Side-chain swaps in a minibinder against a halobacterial MoaD family protein

The starting design was a 92-residue minibinder that laid its second and third helices, and the loop between them, against a MoaD family protein from Halobacteria. All structures and outcomes described here came from computation, not experiment.

Target sequence: MIDVVLYGPVRDTVGEKTLTASGDTVDAVLSELFVEYPELEPALRDGDEFRSEVNVLVNGRKLATLDGIDTVLGDDDTVQVTAAMSGGCR

Starting binder: SLFIYLKLKKELEETKEFVLKKVKDPFVRWMFNQLEVAAFVVHGGGKYVDDLKPLAKFLANNLEEYKDEEIKKKLEKLEKAIDEFVKEIKSQ

Co-folded model of the target and the binder:
């Protein structure tokens, strides 16, 4: 099982700080979570791509340094999901 | 609490300027921008106060590959400013 830790507005969308999912890649883990938490998908993605204001990390490292959503995950890995906070907007 | 926010804002701005002169990674710029917005949002209502330190740690983790002692020192100073700000917000 993979731990998925949510921050800021992403945590607010789901209402939980930490989720768990099974999957051998970031893509597989997120796909499972989108089924379990349908509100999460529109928060993270615009069509087939992540929103520009979203960043996903594995063990605190940016996906761009890794293999993107095809990054392979093991049981000791943690996925972190962040999104831009909206300050001062009304 | 305005003084403590302005202190953090200044430290963020100075650290961002110092680091981005040396580092051209778009993710690093994005993380600094998120920290600036997060500090403003926390100052305004206390929301997301517990996210500030993790965000700073993600920034530090992704700067370790540069092996730059001055960047490390600047990030440590920034983390201390964040700790002071968080402590003040939680005491309100």
């Amino acid at each position: 099982m993979i731990d998925v830790v949510l921050y800021g507005p992403v945590r607010d969308t789901v209402g939980e700080k930490t989720l768990t999912a099974s999957g051998d890649t970031v893509d597989a883990v997120l796909s499972e979570l989108f089924v379990e938490y349908p509100e999460l998908e529109p928060a993270l993605r615009d069509g087939d791509e992540f929103r520009s204001e979203v960043n996903v990390l594995v063990n605190g490292r940016k996906l761009a340094t890794l293999d993107g959503i095809d990054t392979v995950l093991g049981d000791d890995d943690t996925v972190q999901v962040t999104a831009a906070m909206s300050g001062g907007c009304r | 609490s305005l003084f403590i926010y302005l202190k953090l804002k200044k430290e963020l701005e100075e650290t961002k300027e110092f680091v981005l002169k040396k580092v051209k990674d778009p993710f690093v710029r994005w993380m600094f921008n998120q920290l600036e917005v997060a500090a403003f949002v926390v100052h305004g209502g206390g929301k997301y106060v517990d996210d500030l330190k993790p965000l700073a740690k993600f920034l530090a983790n992704n700067l370790e590959e540069y092996k730059d002692e001055e960047i490390k020192k600047k990030l440590e100073k920034l983390e201390k400013a964040i700790d002071e700000f968080v402590k003040e917000i939680k005491s309100q």

Helix 2 of the binder ran from target Asn55 to the stretch around target Met85. The loop reached target Asp12, and helix 3 crossed target Tyr7 and Leu57, with Arg11 at one end and Arg61 and Lys62 at the other. Each variant was built on the best design so far, the incumbent, and compared with it.

The first variant had leucine in place of Val37, which lay against target Met85, and tyrosine in place of Phe58, which covered target Tyr7, Leu57, Gly60, Gln80 and Thr82. The predicted consequence for complex formation was a large loss. The leucine only grazed the target, while the tyrosine hydrogen-bonded to target Tyr7 and left Thr82. Either poorer packing or a hydroxyl on a largely nonpolar patch could have been responsible.

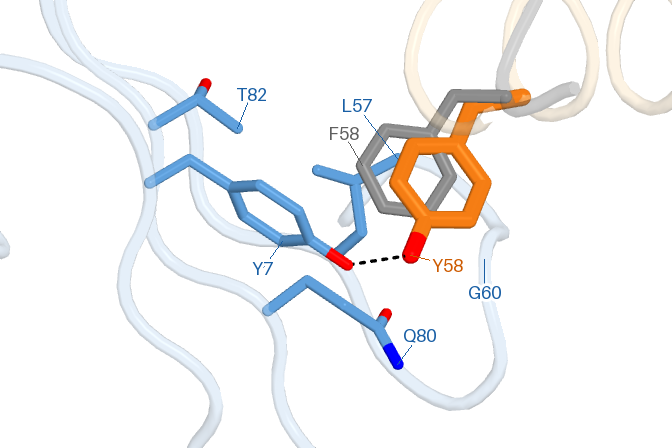
Tyrosine (orange) in place of binder Phe58 (gray), with target Tyr7, Leu57, Gly60, Gln80 and Thr82 (blue). Only one of the repeated predictions is pictured each time, with dashes for its possible hydrogen bonds; the text goes by what most predictions agree on, which may be fewer bonds.

The second variant put aspartate in place of Phe40, which rested on target Gly87 and Gly88, and leucine in place of Phe58. In the model it performed on par with the incumbent, which was retained. The aspartate found no lasting partner, but the leucine still covered target Tyr7, Leu57 and Gln80. Neither aromatic ring seemed indispensable.

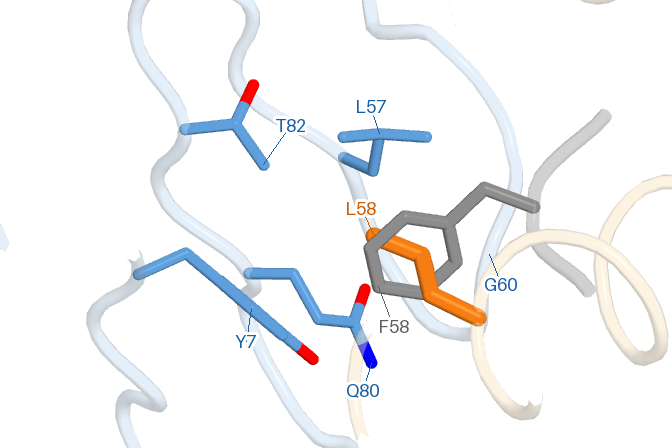
Leucine in place of binder Phe58, beside target Tyr7, Leu57 and Gln80.

Next came isoleucine in place of Val28, which had no stable target contact, valine in place of Ala38, which touched target Met85, and leucine in place of Asn61, which brushed target Gly60 and Arg61. Predicted binding moved upward, and all three swaps were carried forward. Binder Ile28 stayed off the target and Val38 stayed on Met85, while Leu61 settled against target Gly60 and Arg61, its backbone hydrogen-bonding to the arginine. That closer fit was a plausible cause, although no swap was tested alone.

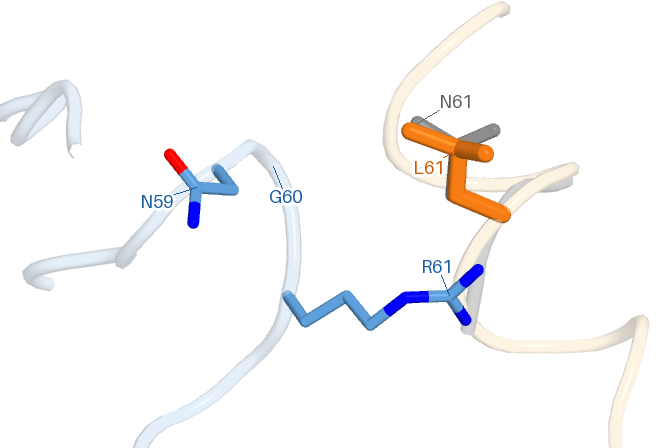
Leucine in place of binder Asn61, beside target Asn59, Gly60 and Arg61.

Serine was then tried in place of Asp51, which touched target Tyr7, hydrogen-bonded to the Gly8 backbone and formed a salt bridge with Arg11. The binder's modelled hold loosened. Serine preserved the packing and the hydrogen bond but not the salt bridge, suggesting that the charge mattered here. A new pairing of binder Asp50 with target Lys17 did not make up the difference.

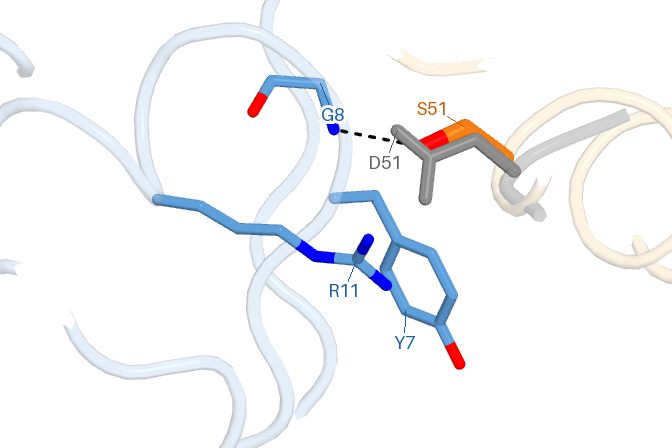
Serine in place of binder Asp51, with target Tyr7, Gly8 and Arg11.

Another single swap put proline in place of Glu64, a helix 3 residue salt-bridged to target Arg61. The binder was predicted to bind about as tightly, and the swap was not kept. Proline scarcely reached the arginine, so this salt bridge probably contributed little.

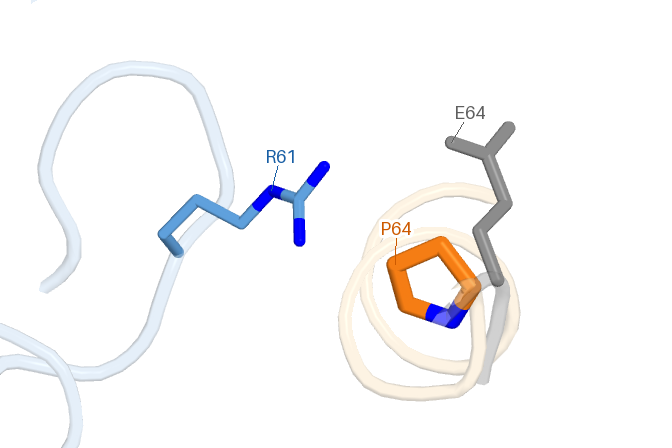
Proline in place of binder Glu64, near target Arg61.

The sixth variant combined leucine in place of Phe40, by then against target Arg90; valine in place of Phe58, on the patch around target Tyr7; and isoleucine in place of Leu61, on target Gly60 and Arg61. The computed result was a large loss in binding. Isoleucine reproduced the old contacts, but binder Leu40 had no steady partner and Val58 reached only target Leu57. Since Phe40 had been replaced before without evident cost, the likeliest fault was that valine was too short to span the patch.

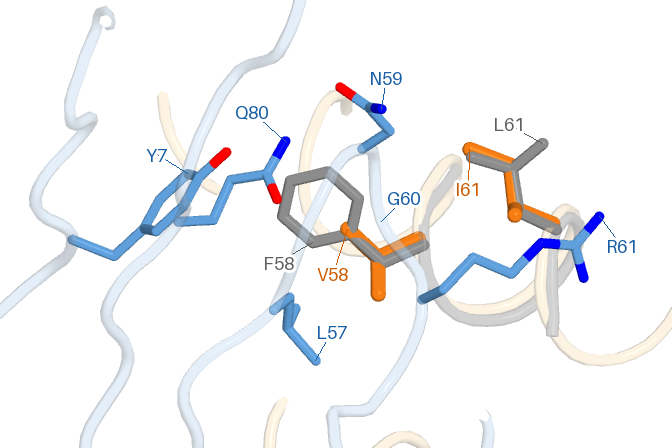
Valine in place of binder Phe58 and isoleucine in place of Leu61, with target Tyr7, Leu57, Gly60 and Arg61.

In the binder's loop, tryptophan went in place of Tyr48, which lay over target Gly8, Pro9, Asp12 and Met85 and hydrogen-bonded to Asp12. This variant was modelled as roughly equal to the incumbent, and tyrosine stayed. Tryptophan made the same contacts, presumably because it too offers a flat ring and a hydrogen-bond donor.

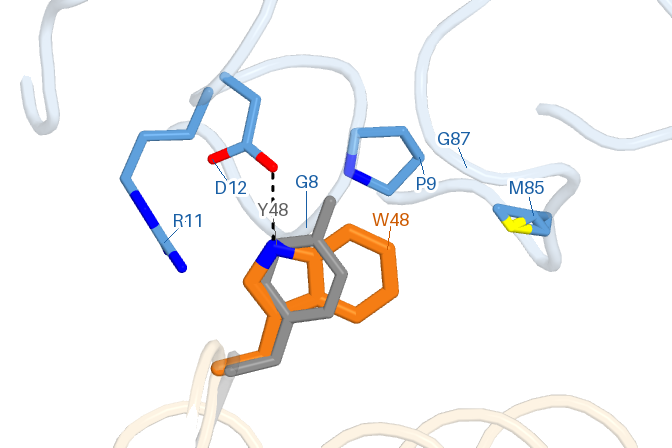
Tryptophan in place of binder Tyr48, with target Gly8, Pro9, Asp12 and Met85.

The eighth variant had asparagine in place of both Trp30, which leaned on target Asn55 and Ala84, and Gln34, which also touched Ala84. Computed binding rose, and this became the incumbent. Binder Asn30 hydrogen-bonded to target Asn55 and the Ser52 backbone, and binder Asn34 to target Thr82. The pose shifted, giving up packing on target Met85 while bringing binder Val37 onto target Pro9 and binder Leu55 onto target Tyr7. Small polar side chains may have suited this polar edge better, but their effects could not be separated from each other or from the shift.

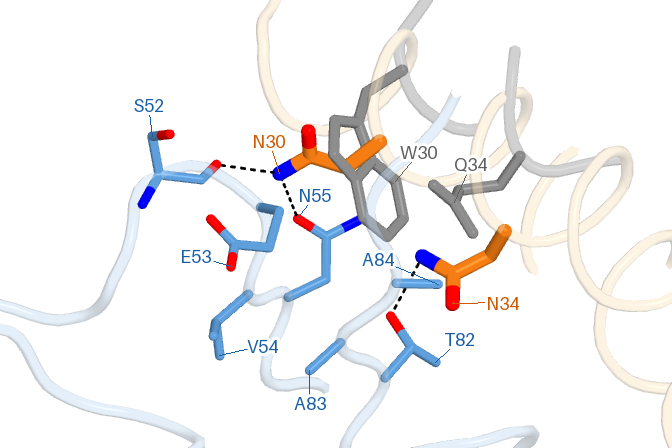
Asparagine in place of binder Trp30 and Gln34, with target Ser52, Asn55, Thr82 and Ala84.

The following variant put threonine in place of Phe27, which covered target Asn55, Leu57 and Lys62. It also put glutamine in place of Asn34, bonded to target Thr82, and of Asn62, bonded to the target backbone at Gly60 and Lys62. The predicted grip weakened. Both glutamines maintained those hydrogen bonds, whereas threonine touched only target Lys62, which pointed to the missing ring as the probable cost.

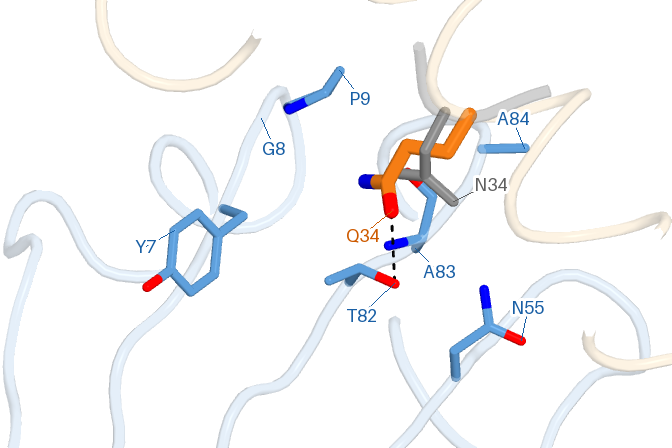
Glutamine in place of binder Asn34, near target Thr82, Ala83 and Ala84.

The tenth variant carried serine in place of Asn34, methionine in place of Phe58 and lysine in place of Leu61, residues that had met the target around Thr82, Tyr7 and Arg61, respectively. In the model it appeared to bind about as tightly, and the incumbent stood. Serine made only glancing contact, methionine covered the same residues as phenylalanine, and lysine lay along target Gly60 and Arg61 while bonding to the Asn59 backbone. A flexible nonpolar chain could apparently stand in for the ring.

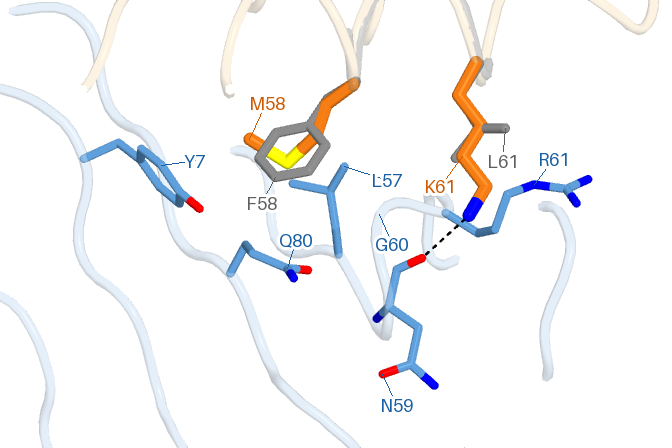
Methionine in place of binder Phe58 and lysine in place of Leu61, with target Tyr7, Leu57, Asn59 and Arg61.

Glutamate in place of Asp51, the partner of target Arg11, was next combined with glutamine in place of Phe58 and tryptophan in place of Leu61, both of which bordered target Gly60. For complex formation, the prediction was a heavy loss. Glutamate kept the aspartate's contacts, and tryptophan still packed, though without the backbone hydrogen bond. Glutamine bonded to target Tyr7 but no longer covered the patch, which was probably the larger penalty.

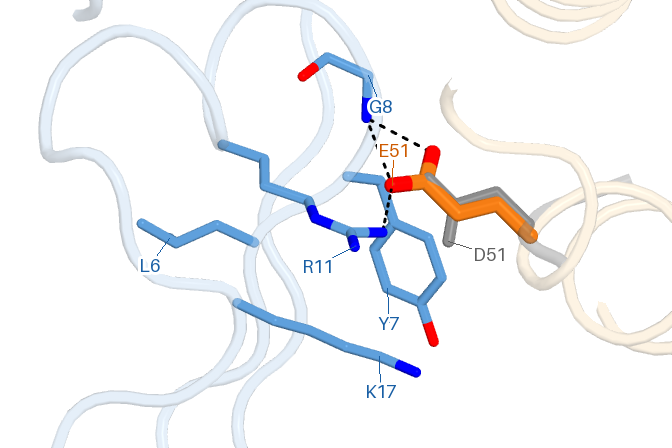
Glutamate in place of binder Asp51, with target Tyr7, Gly8, Arg11 and Lys17.

The twelfth variant had glutamine in place of Phe27, the ring over target Asn55 and Leu57, and isoleucine in place of Asp51, the acid beside target Arg11. It was predicted to perform far worse than the incumbent. No reliable bound arrangement emerged, so contacts could not explain the result, although both positions had figured in earlier losses.

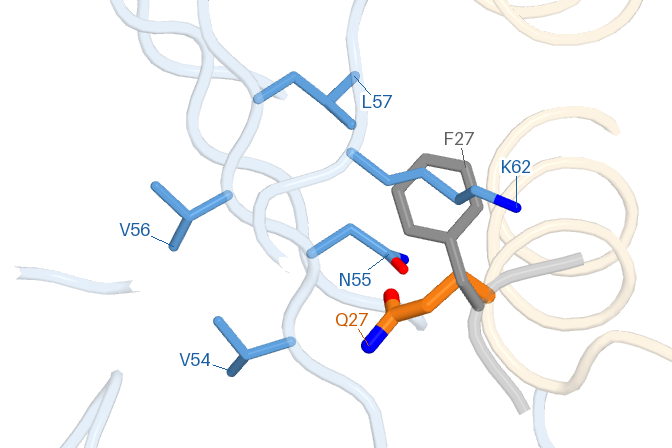
Glutamine in place of binder Phe27, with target Asn55, Leu57 and Lys62.

Tyrosine was then put in place of the same Phe27 and Asp51, together with glutamine in place of Glu65, which formed a salt bridge with target Lys62. Modelled binding fell steeply. Again the binder could not be placed with confidence. Removing acids that had faced basic target residues may have contributed, as may the added bulk.

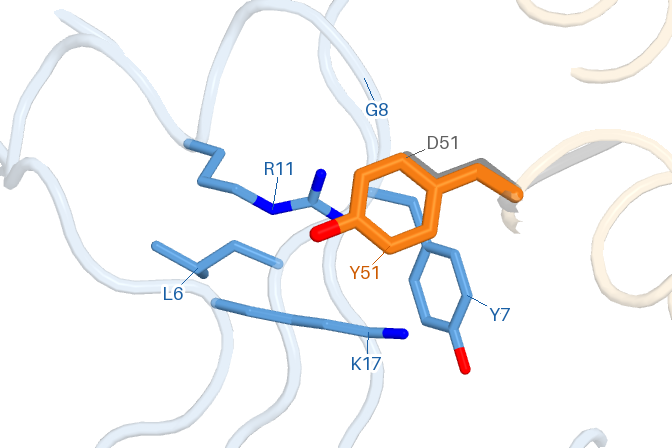
Tyrosine in place of binder Asp51, overlaid on the incumbent's pose, with target Tyr7, Gly8 and Arg11.

The fourteenth variant had only alanine in place of Val42, a helix 2 residue with no persistent target contact. The predicted hold tightened, and the swap was carried forward. Alanine did not engage the target either, so the contacts offered no explanation. Its greater helix propensity, or altered packing within the binder, might have helped indirectly.

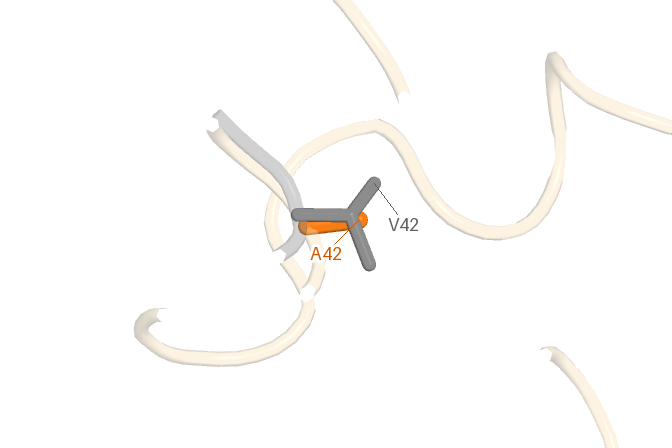
Alanine in place of binder Val42, with no target residue near enough to show.

Then came methionine in place of Asn34, hydrogen-bonded to target Thr82 and the Ala84 backbone; leucine in place of Phe40, now without a regular partner; and lysine in place of Leu61, on target Gly60 and Arg61. Expected binding was about as tight as before, and none was kept. Methionine traded the hydrogen bonds for packing on target Thr82, Ala83 and Ala84, and leucine stayed clear. Lysine preserved the old contacts despite the like charge of target Arg61, perhaps because its hydrocarbon stem served much as leucine had.

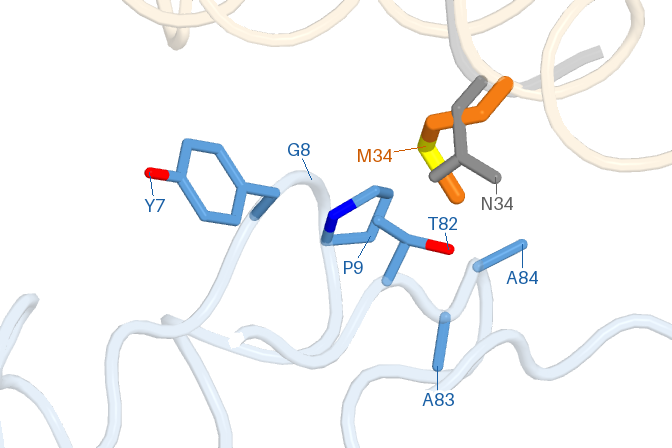
Methionine in place of binder Asn34, with target Thr82, Ala83 and Ala84.

The sixteenth variant put serine in place of Phe27 and glutamine in place of Phe58, rings that shared target Leu57, and tyrosine in place of Glu64, which now only skimmed target Arg61. The computed effect on binding was a large loss. Serine kept the backbone hydrogen bond to target Asn55 but packed only on Lys62; glutamine bonded to target Tyr7 but packed only on Leu57; and tyrosine found no partner. Reduced nonpolar cover was the likely reason.

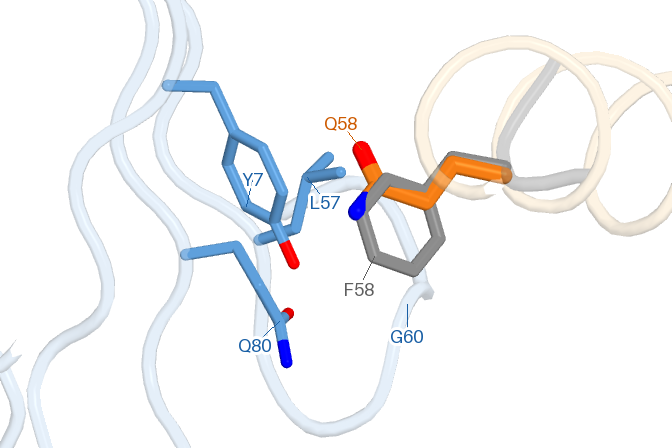
Glutamine in place of binder Phe58, with target Tyr7, Leu57, Gly60 and Gln80.

The best design overall was therefore the fourteenth variant, which differed from the start by carrying Ile28, Asn30, Asn34, Val38, Ala42 and Leu61. It ranked far above the start in predicted binding, and its interface was modelled with confidence.

Final binder: SLFIYLKLKKELEETKEFVLKKVKDPFIRNMFNNLEVVAFVAHGGGKYVDDLKPLAKFLALNLEEYKDEEIKKKLEKLEKAIDEFVKEIKSQ

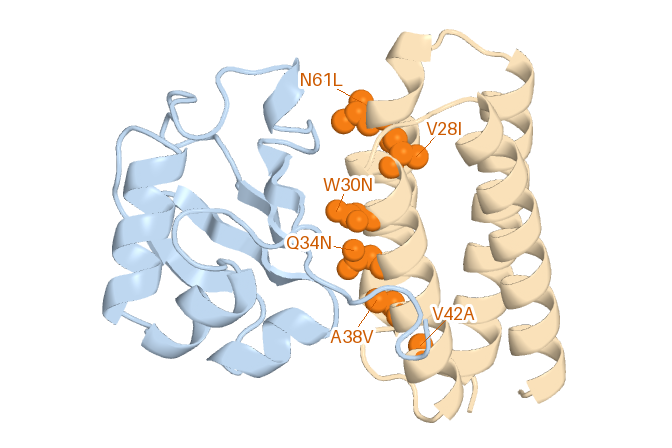
The final complex, with the target pale blue, the binder pale orange and the side chains that differ from the start as orange spheres.

Taken together, the predictions favored a binder that covered the target's strands around Tyr7 and Leu57 with sizeable nonpolar side chains. That meant phenylalanine at binder position 27, and phenylalanine, leucine or methionine at 58. They also favored aspartate at binder position 51, facing target Arg11, and an aromatic hydrogen-bond donor at 48, facing target Pro9 and Asp12. Near target Gly60 and Arg61, leucine or lysine served at binder position 61, while binder Asn62 bonded to the target backbone. Asparagines at binder positions 30 and 34 were favored as a pair, though 34 also tolerated serine and methionine, and alanine was preferred to valine at 42. Positions 40 and 64 seemed to matter little.

The predictions argued against removing the charge at binder position 51, against polar replacements at 27, and against valine, glutamine or tyrosine at 58. Only the first of these warnings rested on a single swap; the others were inferred from combined ones. No variant that offered target Tyr7 a hydrogen bond from position 58 came close to its incumbent in predicted binding.